# Editing a minibinder against a FeoA-like protein

The target was the ferrous iron transporter FeoA-like domain-containing protein from Myxococcia.

Target sequence: MTSPQPASAPPSPPPMPQPETLDRIPRGGLVRVLDIEGSVGGDPIARRLGDLGIREGVAIEVIRRAPLGDPTVFELHGYQLCLRRSESARVRVAIDRAKPART

Starting binder sequence: SDEEYYPYVKGSMDKFMLELIKVYRKYEGKVSRKEMKKKLKKIARKFLKKNGIPEEKIDNLADRFVEFFLEAPGLIEAEYLQ

All structures here were predicted, and every effect on binding came from a computed score of the interface, not from an experiment.

## 1. F68L+Q82W

Binder F68, in helix 4, lay against target R64, R65, A66, P71, V73 and C82, while the binder's terminal Q82 only grazed target R48 and R84. The variant was far inferior to the starting design by the score. It could not be placed reliably on the target. Leucine probably covered this patch of strand and loop less well than a broad aromatic ring, though the tryptophan may have contributed.

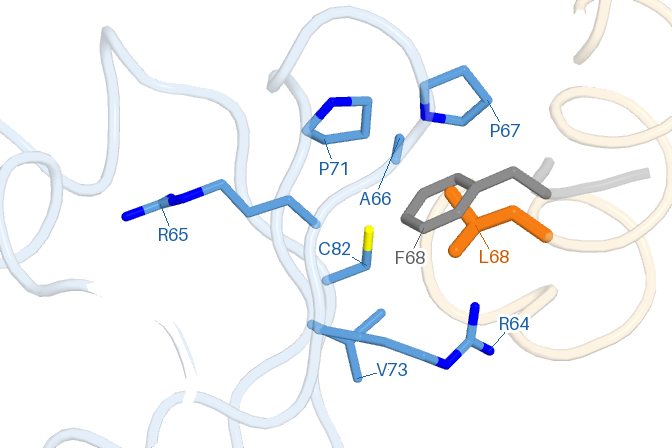
F68L beside target R64–P67, P71, V73 and C82, with the old side chain gray, the new one orange and target residues blue. Only one of the repeated predictions is pictured each time, with dashes for its possible hydrogen bonds; the discussion ignores those that don't recur across predictions.

## 2. E28K+F65G

Binder E28 sat in a loop with no lasting target contact, and F65, in helix 4, rested on target A66, P67 and L68. By the score this variant was superior, and it became the working design. Binder K28 stayed clear and G65 merely brushed target P67, but binder M13 now reached target L68, and binder Y80 met target R84. Removing the ring may have let the binder settle differently around the target loop, although the charge reversal could also have mattered.

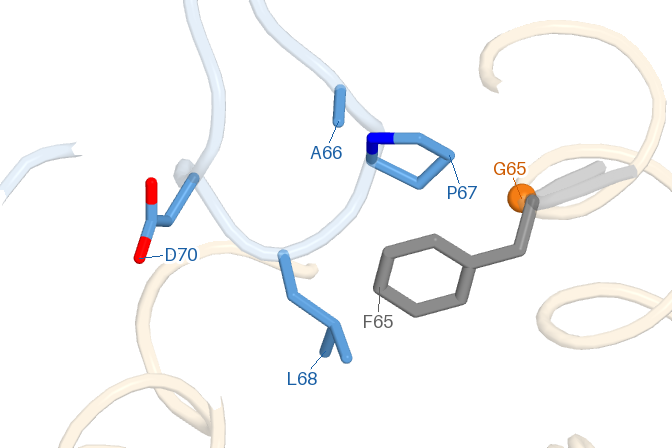
F65G with target A66, P67, L68 and D70.

## 3. L48I+F68G

Binder L48, in helix 3, skimmed target L68, whereas binder F68 covered the patch around target P71 and V73. The pair proved far inferior by the score, and no dependable complex emerged. Glycine removed the whole side chain and tends to weaken helices, making it a likelier cause than the conservative isoleucine edit.

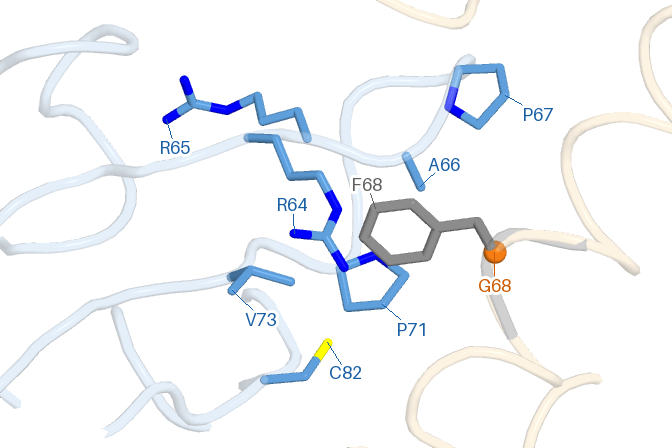
F68G with target R64–P67, P71, V73 and C82.

## 4. M13T+F68L

From helix 2, binder M13 touched target L68 and D70, and binder F68 lay over nearby target A66 and P71. The score put this variant far below the working design. Its position on the target was unresolved. F68L had now fared alike with different partners, which pointed to the lost ring, though the short, branched threonine was also a doubtful substitute for methionine.

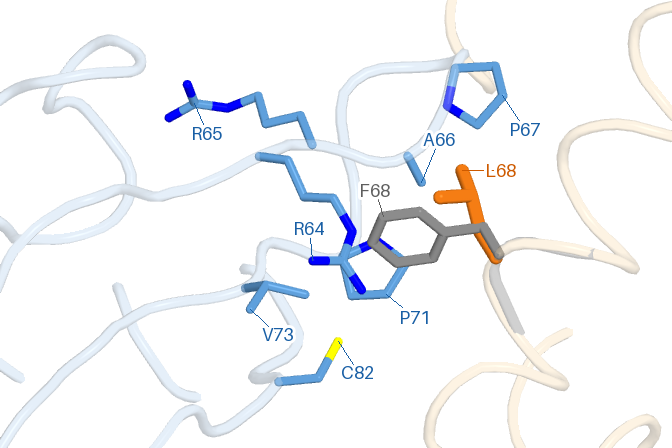
F68L facing target R64–P67, P71, V73 and C82.

## 5. M13Y+Y80W

Both edits added bulk: binder M13 had contacted target L68 and D70, and binder Y80, in helix 4, had leaned on target R84 and E87. The result was inferior by the score. Binder Y13 lay against target D70 and P71 and hydrogen-bonded to the D70 backbone, while binder Y6 also bonded to D70. Binder W80 added contact with target R48 and a hydrogen bond to target E87. These gains did not explain the decline; losing methionine's nonpolar contact with target L68 may have played a part.

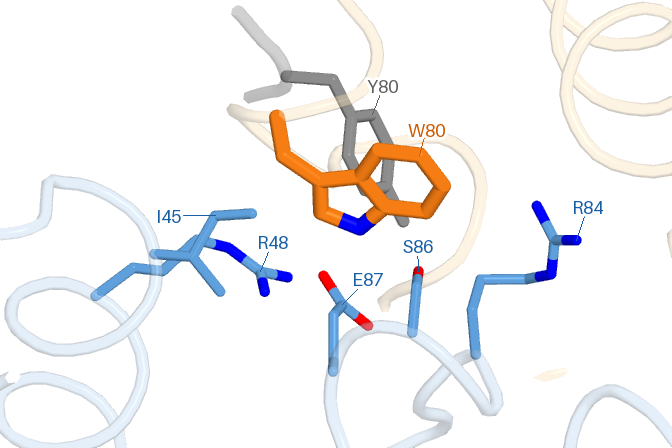
Y80W among target I45, R48, R84, S86 and E87.

## 6. E3L+L81I

Binder E3, in helix 1, touched target G69, and L81, in the binder's tail, had no consistent partner. The score was essentially unchanged, so neither edit was kept. Binder L3 still met target G69, and I81 reached target P44. Binder Y6, L48 and F68 picked up target G69, L68 and P67, respectively. In this arrangement the charge at binder position 3 seemed dispensable, and the extra contacts brought no net gain.

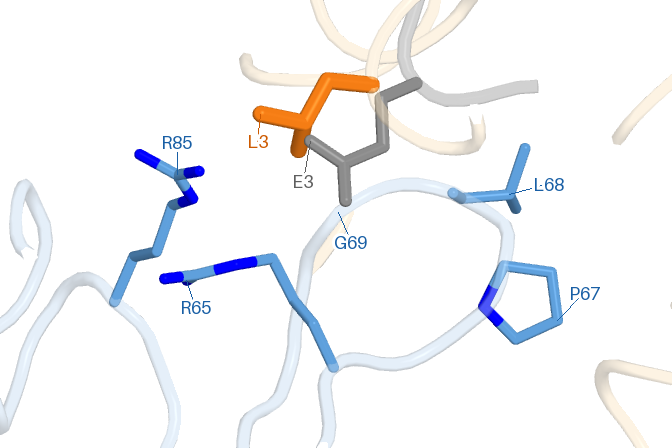
E3L near target R65, P67, L68, G69 and R85.

## 7. D2I+M13N

Near the binder's N terminus, D2 lightly touched target P67 and L68, while binder M13 rested on target L68 and D70. This variant came out inferior by the score. Binder I2 met target R65, and N13 traded methionine's packing for a hydrogen bond to the target D70 backbone. Despite added contacts along target P67–G69, binder E3 left target G69 and binder D14 lost its hydrogen bond to target S86. As with tyrosine, a new hydrogen bond at position 13 apparently did not repay what was given up, but neither edit was made alone.

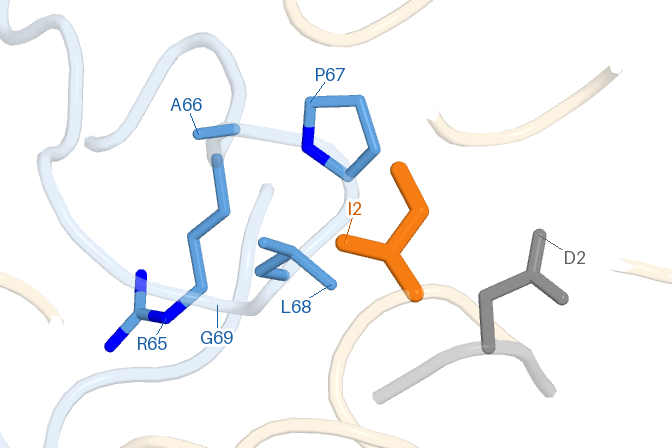
D2I alongside target R65–G69.

## 8. E3M+Y6M

Both edits fell in binder helix 1, where E3 touched target G69 and Y6 lay against target D70 and R85. By the score, the variant was far inferior. Binder M3 reached target R65, but M6 only grazed target L68, which now met binder F47 and L48 instead of L61. Since leucine had been tolerated at position 3, the likelier cause was losing tyrosine, whose flat, polar-tipped ring suits a site beside aspartate and arginine.

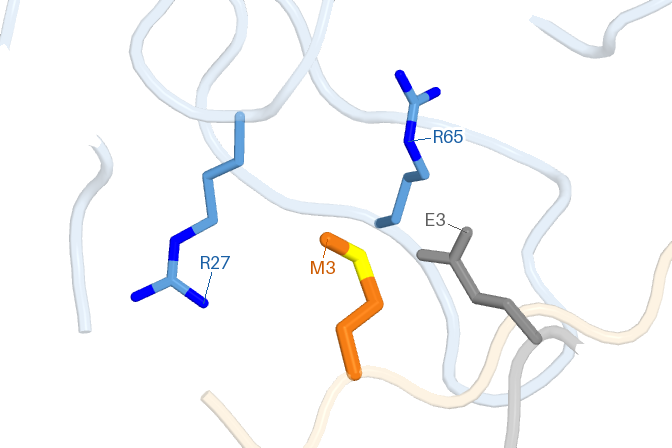
E3M with target R27 and R65.

## 9. F68K+E79K

In helix 4, binder F68 occupied the patch bordered by target R64 and R65, and binder E79 made slight contact with target R48. The double lysine variant was far inferior by the score and had no credible placement. Both edits brought positive charge toward target arginines, so repulsion may have compounded the loss of aromatic packing.

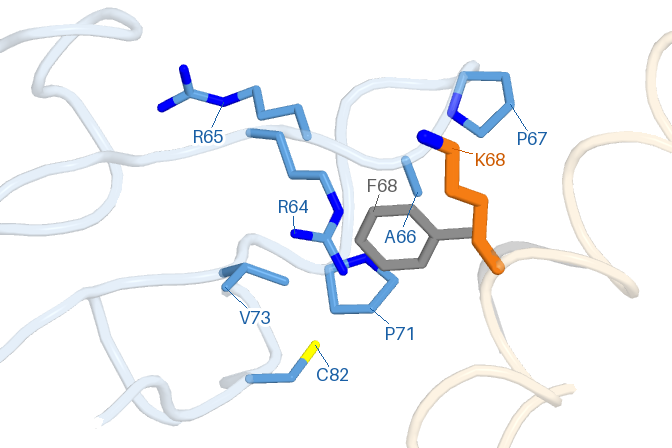
F68K against target R64–P67, P71, V73 and C82.

## 10. Y6H+V9A

Binder Y6 contacted target D70 and R85, and V9, a turn along helix 1, touched target L68. The score rated the pair far inferior. Neither new residue held a stable contact. Instead, binder Y5 met target R85, and binder Y8 lay on target L68 and hydrogen-bonded to its backbone, while binder Y80 lost target R84. The smaller side chains seemed to let helix 1 shift, with its other tyrosines serving as poor replacements.

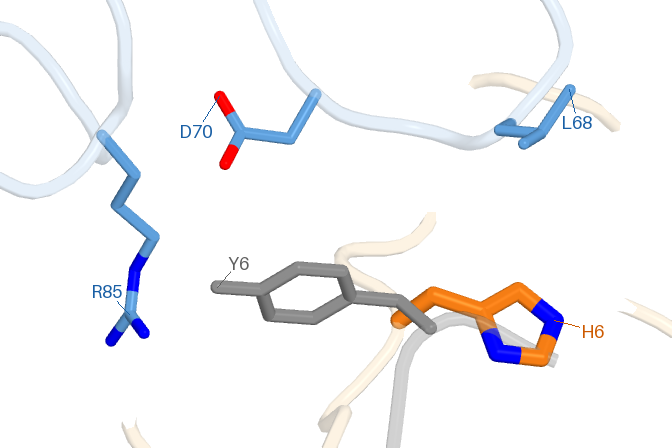
Y6H beside target L68, D70 and R85.

## 11. F68I+L75E

Binder F68 and L75, both in helix 4, shared target C82, with F68 extending across target P71 and V73. Replacing them gave a variant far inferior by the score, and the prediction settled on no clear complex. Branched isoleucine probably could not reproduce the ring's flat surface, and glutamate may have put a charge where a nonpolar group was preferred.

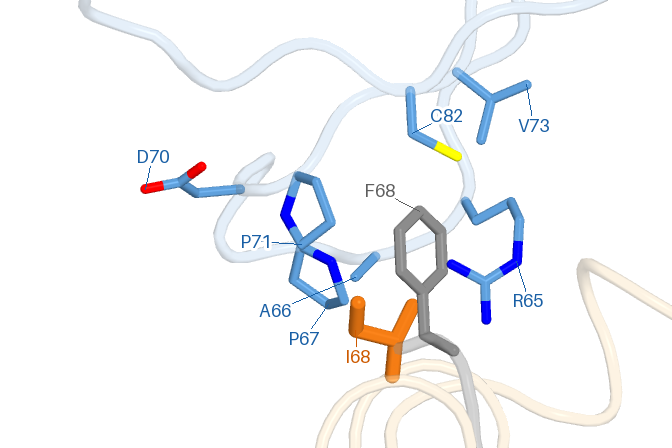
F68I with target R65–P67, D70, P71, V73 and C82.

## 12. R64I+F68N

The binder's R64 lay on target P67, one turn of helix 4 from where binder F68 met target A66 and P71. This combination was far inferior by the score. With no trustworthy model of the complex, the reason remained an inference: shortening both side chains could have uncovered the target's proline-containing loop, for which polar asparagine was a poor match.

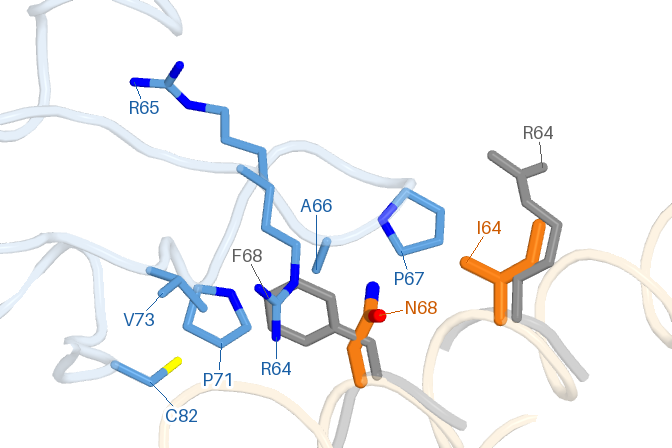
R64I+F68N near target R64–P67, P71, V73 and C82.

## 13. Y5H+A72R

Binder Y5, in helix 1, just brushed target L68, and binder A72, in helix 4, sat against target C82. On the score the variant fell far short of the working design, and it lacked a reliable placement even with binder F68 intact. Arginine may have been too large for alanine's space, or repelled by nearby target R64, although the histidine could not be excluded.

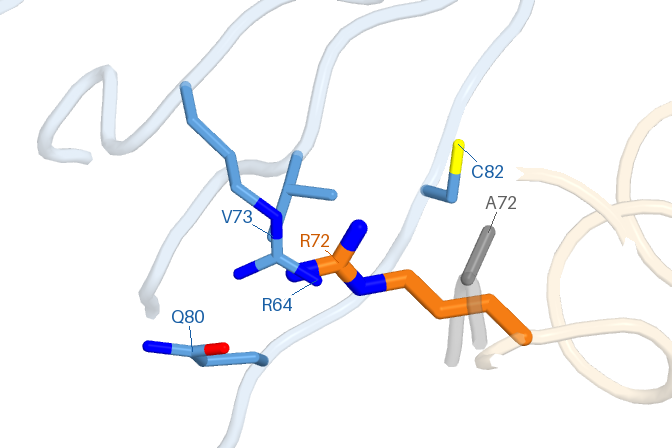
A72R beside target R64, V73, Q80 and C82.

## 14. F68N+A72D

Binder F68 and A72 faced target C82 from successive turns of helix 4, the ring also covering target P71 and V73. The variant was inferior by a wide margin on the score, and its bound arrangement was uncertain. Burying an amide and a carboxylate on this formerly nonpolar face would probably have meant shedding water without adequate compensation.

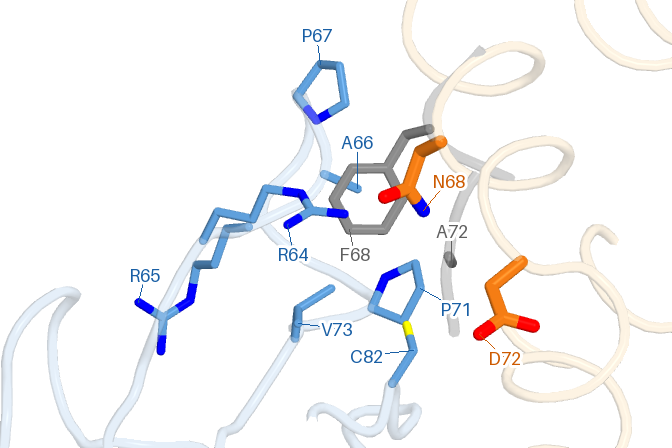
F68N+A72D with target R64–P67, P71, V73 and C82.

## 15. F68N+P73L

Binder P73, in helix 4, touched target V73, Q80 and L81 and made a backbone-to-backbone hydrogen bond with target C82. Binder F68 also contacted target V73 and C82. By the score the edited binder was far inferior, and no convincing complex was predicted. Every variant carrying F68N had behaved this way, so little could be learned about the proline.

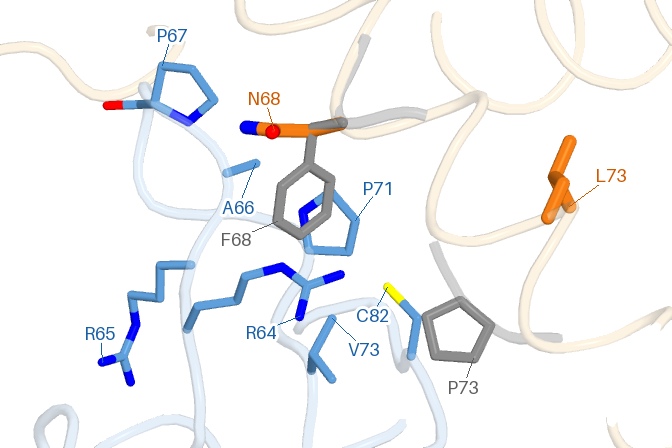
F68N+P73L with target R64–P67, P71, V73 and C82.

## 16. F68I+Y80D

Two aromatic residues of binder helix 4 were replaced: F68, over target P71 and V73, and Y80, against target R84 and E87. The outcome was far inferior by the score, with the binder's position undetermined. Losing the F68 ring may have sufficed, and an aspartate near target E87 could have added repulsion.

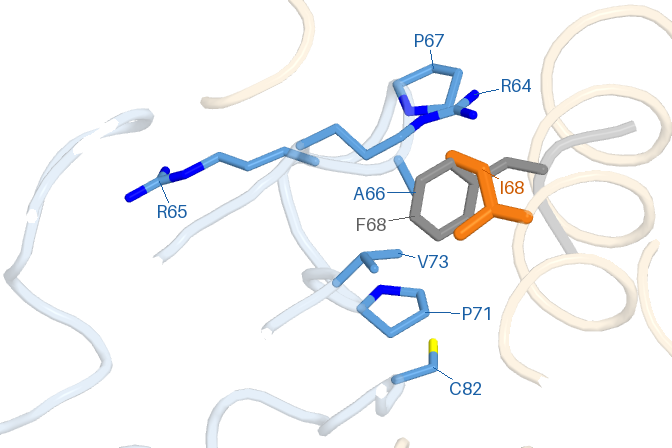
F68I facing target R64–P67, P71, V73 and C82.

## 17. P73E+I76L

Binder P73 lay on target V73, Q80 and L81, its backbone bonded to that of target C82, while I76, a turn further along helix 4, had no persistent contact. This variant was far superior by the score and became the working design.

Binder E73 made no lasting contact, but L76 now rested on target C82, binder L75 took over target V73 and Q80, and binder E71 formed a salt bridge with target R64. Binder D14 escaped the like charge of target D70 while losing its hydrogen bond to target S86, and binder M13 left target L68. Removing a proline may have let helix 4 reshape and present its leucines to the target strands, though the two edits could not be separated.

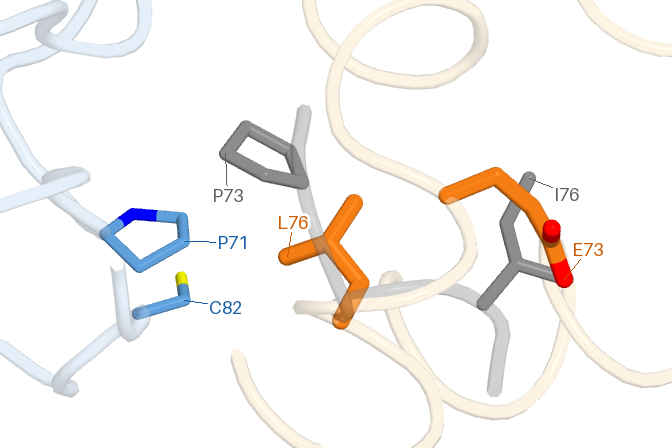
P73E+I76L with target P71 and C82.

## 18. E3G+Y80W

In the new working design, binder E3 formed salt bridges with target R65 and R85 and touched target L68 and G69, while binder Y80 leaned on target R84. The variant was far inferior by the score and could not be positioned with confidence. Leucine had been tolerated at position 3 before those salt bridges existed; glycine now removed them and may have frayed helix 1. Y80W had also appeared in an inferior variant, so either edit could have contributed.

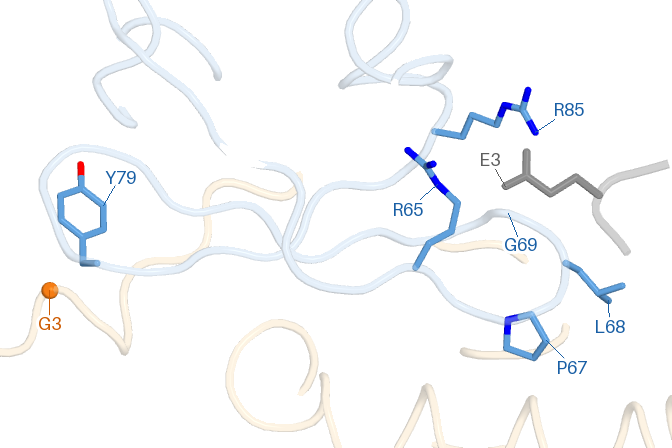
E3G near target R65, P67–G69, Y79 and R85.

## The final design and what the predictions favored

The best design was variant 17, carrying E28K+F65G+P73E+I76L. It was far superior to the start by the score, with a confidently predicted interface.

Final sequence: SDEEYYPYVKGSMDKFMLELIKVYRKYKGKVSRKEMKKKLKKIARKFLKKNGIPEEKIDNLADRGVEFFLEAEGLLEAEYLQ

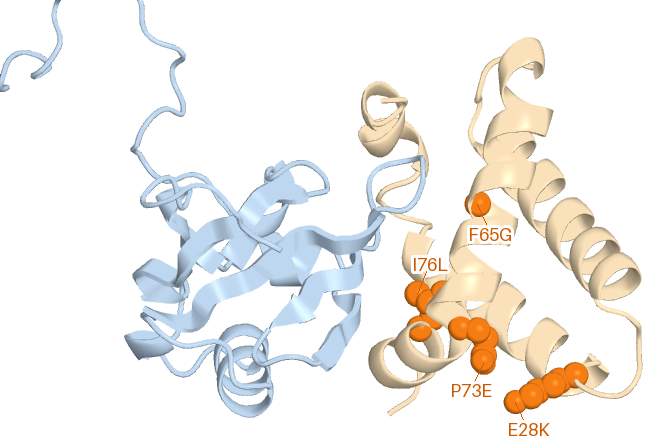
The final complex, with the target pale blue, the binder pale orange and the side chains changed by E28K+F65G+P73E+I76L as orange spheres.

The predictions favored a nonpolar center built around phenylalanine at binder position 68, over target A66, P71 and V73. Binder leucines 75 and 76 extended it across target V73, Q80 and C82. Along the target loop, binder V9 and L61 held target L68, binder M17 met target P71, and binder R64 lay on target P67. Tyrosines suited binder position 6, against target D70 and R85, and position 80, against target R84.

Around that center, the favored design answered target arginines with acidic side chains: binder E3 paired with target R65 and R85, D14 with target R84, E71 with target R64, and E79 with target R48 and R84.

The predictions disfavored variants with nonaromatic residues at binder position 68, charges at 72 or 75, smaller side chains at 6 and 9, or replacements for M13 and Y80. They preferred variants without the ring at 65 or the proline at 73, even though both had touched the target, and extra hydrogen bonds were no guarantee of improvement. Because every variant carried two edits, these preferences at single positions remained inferences.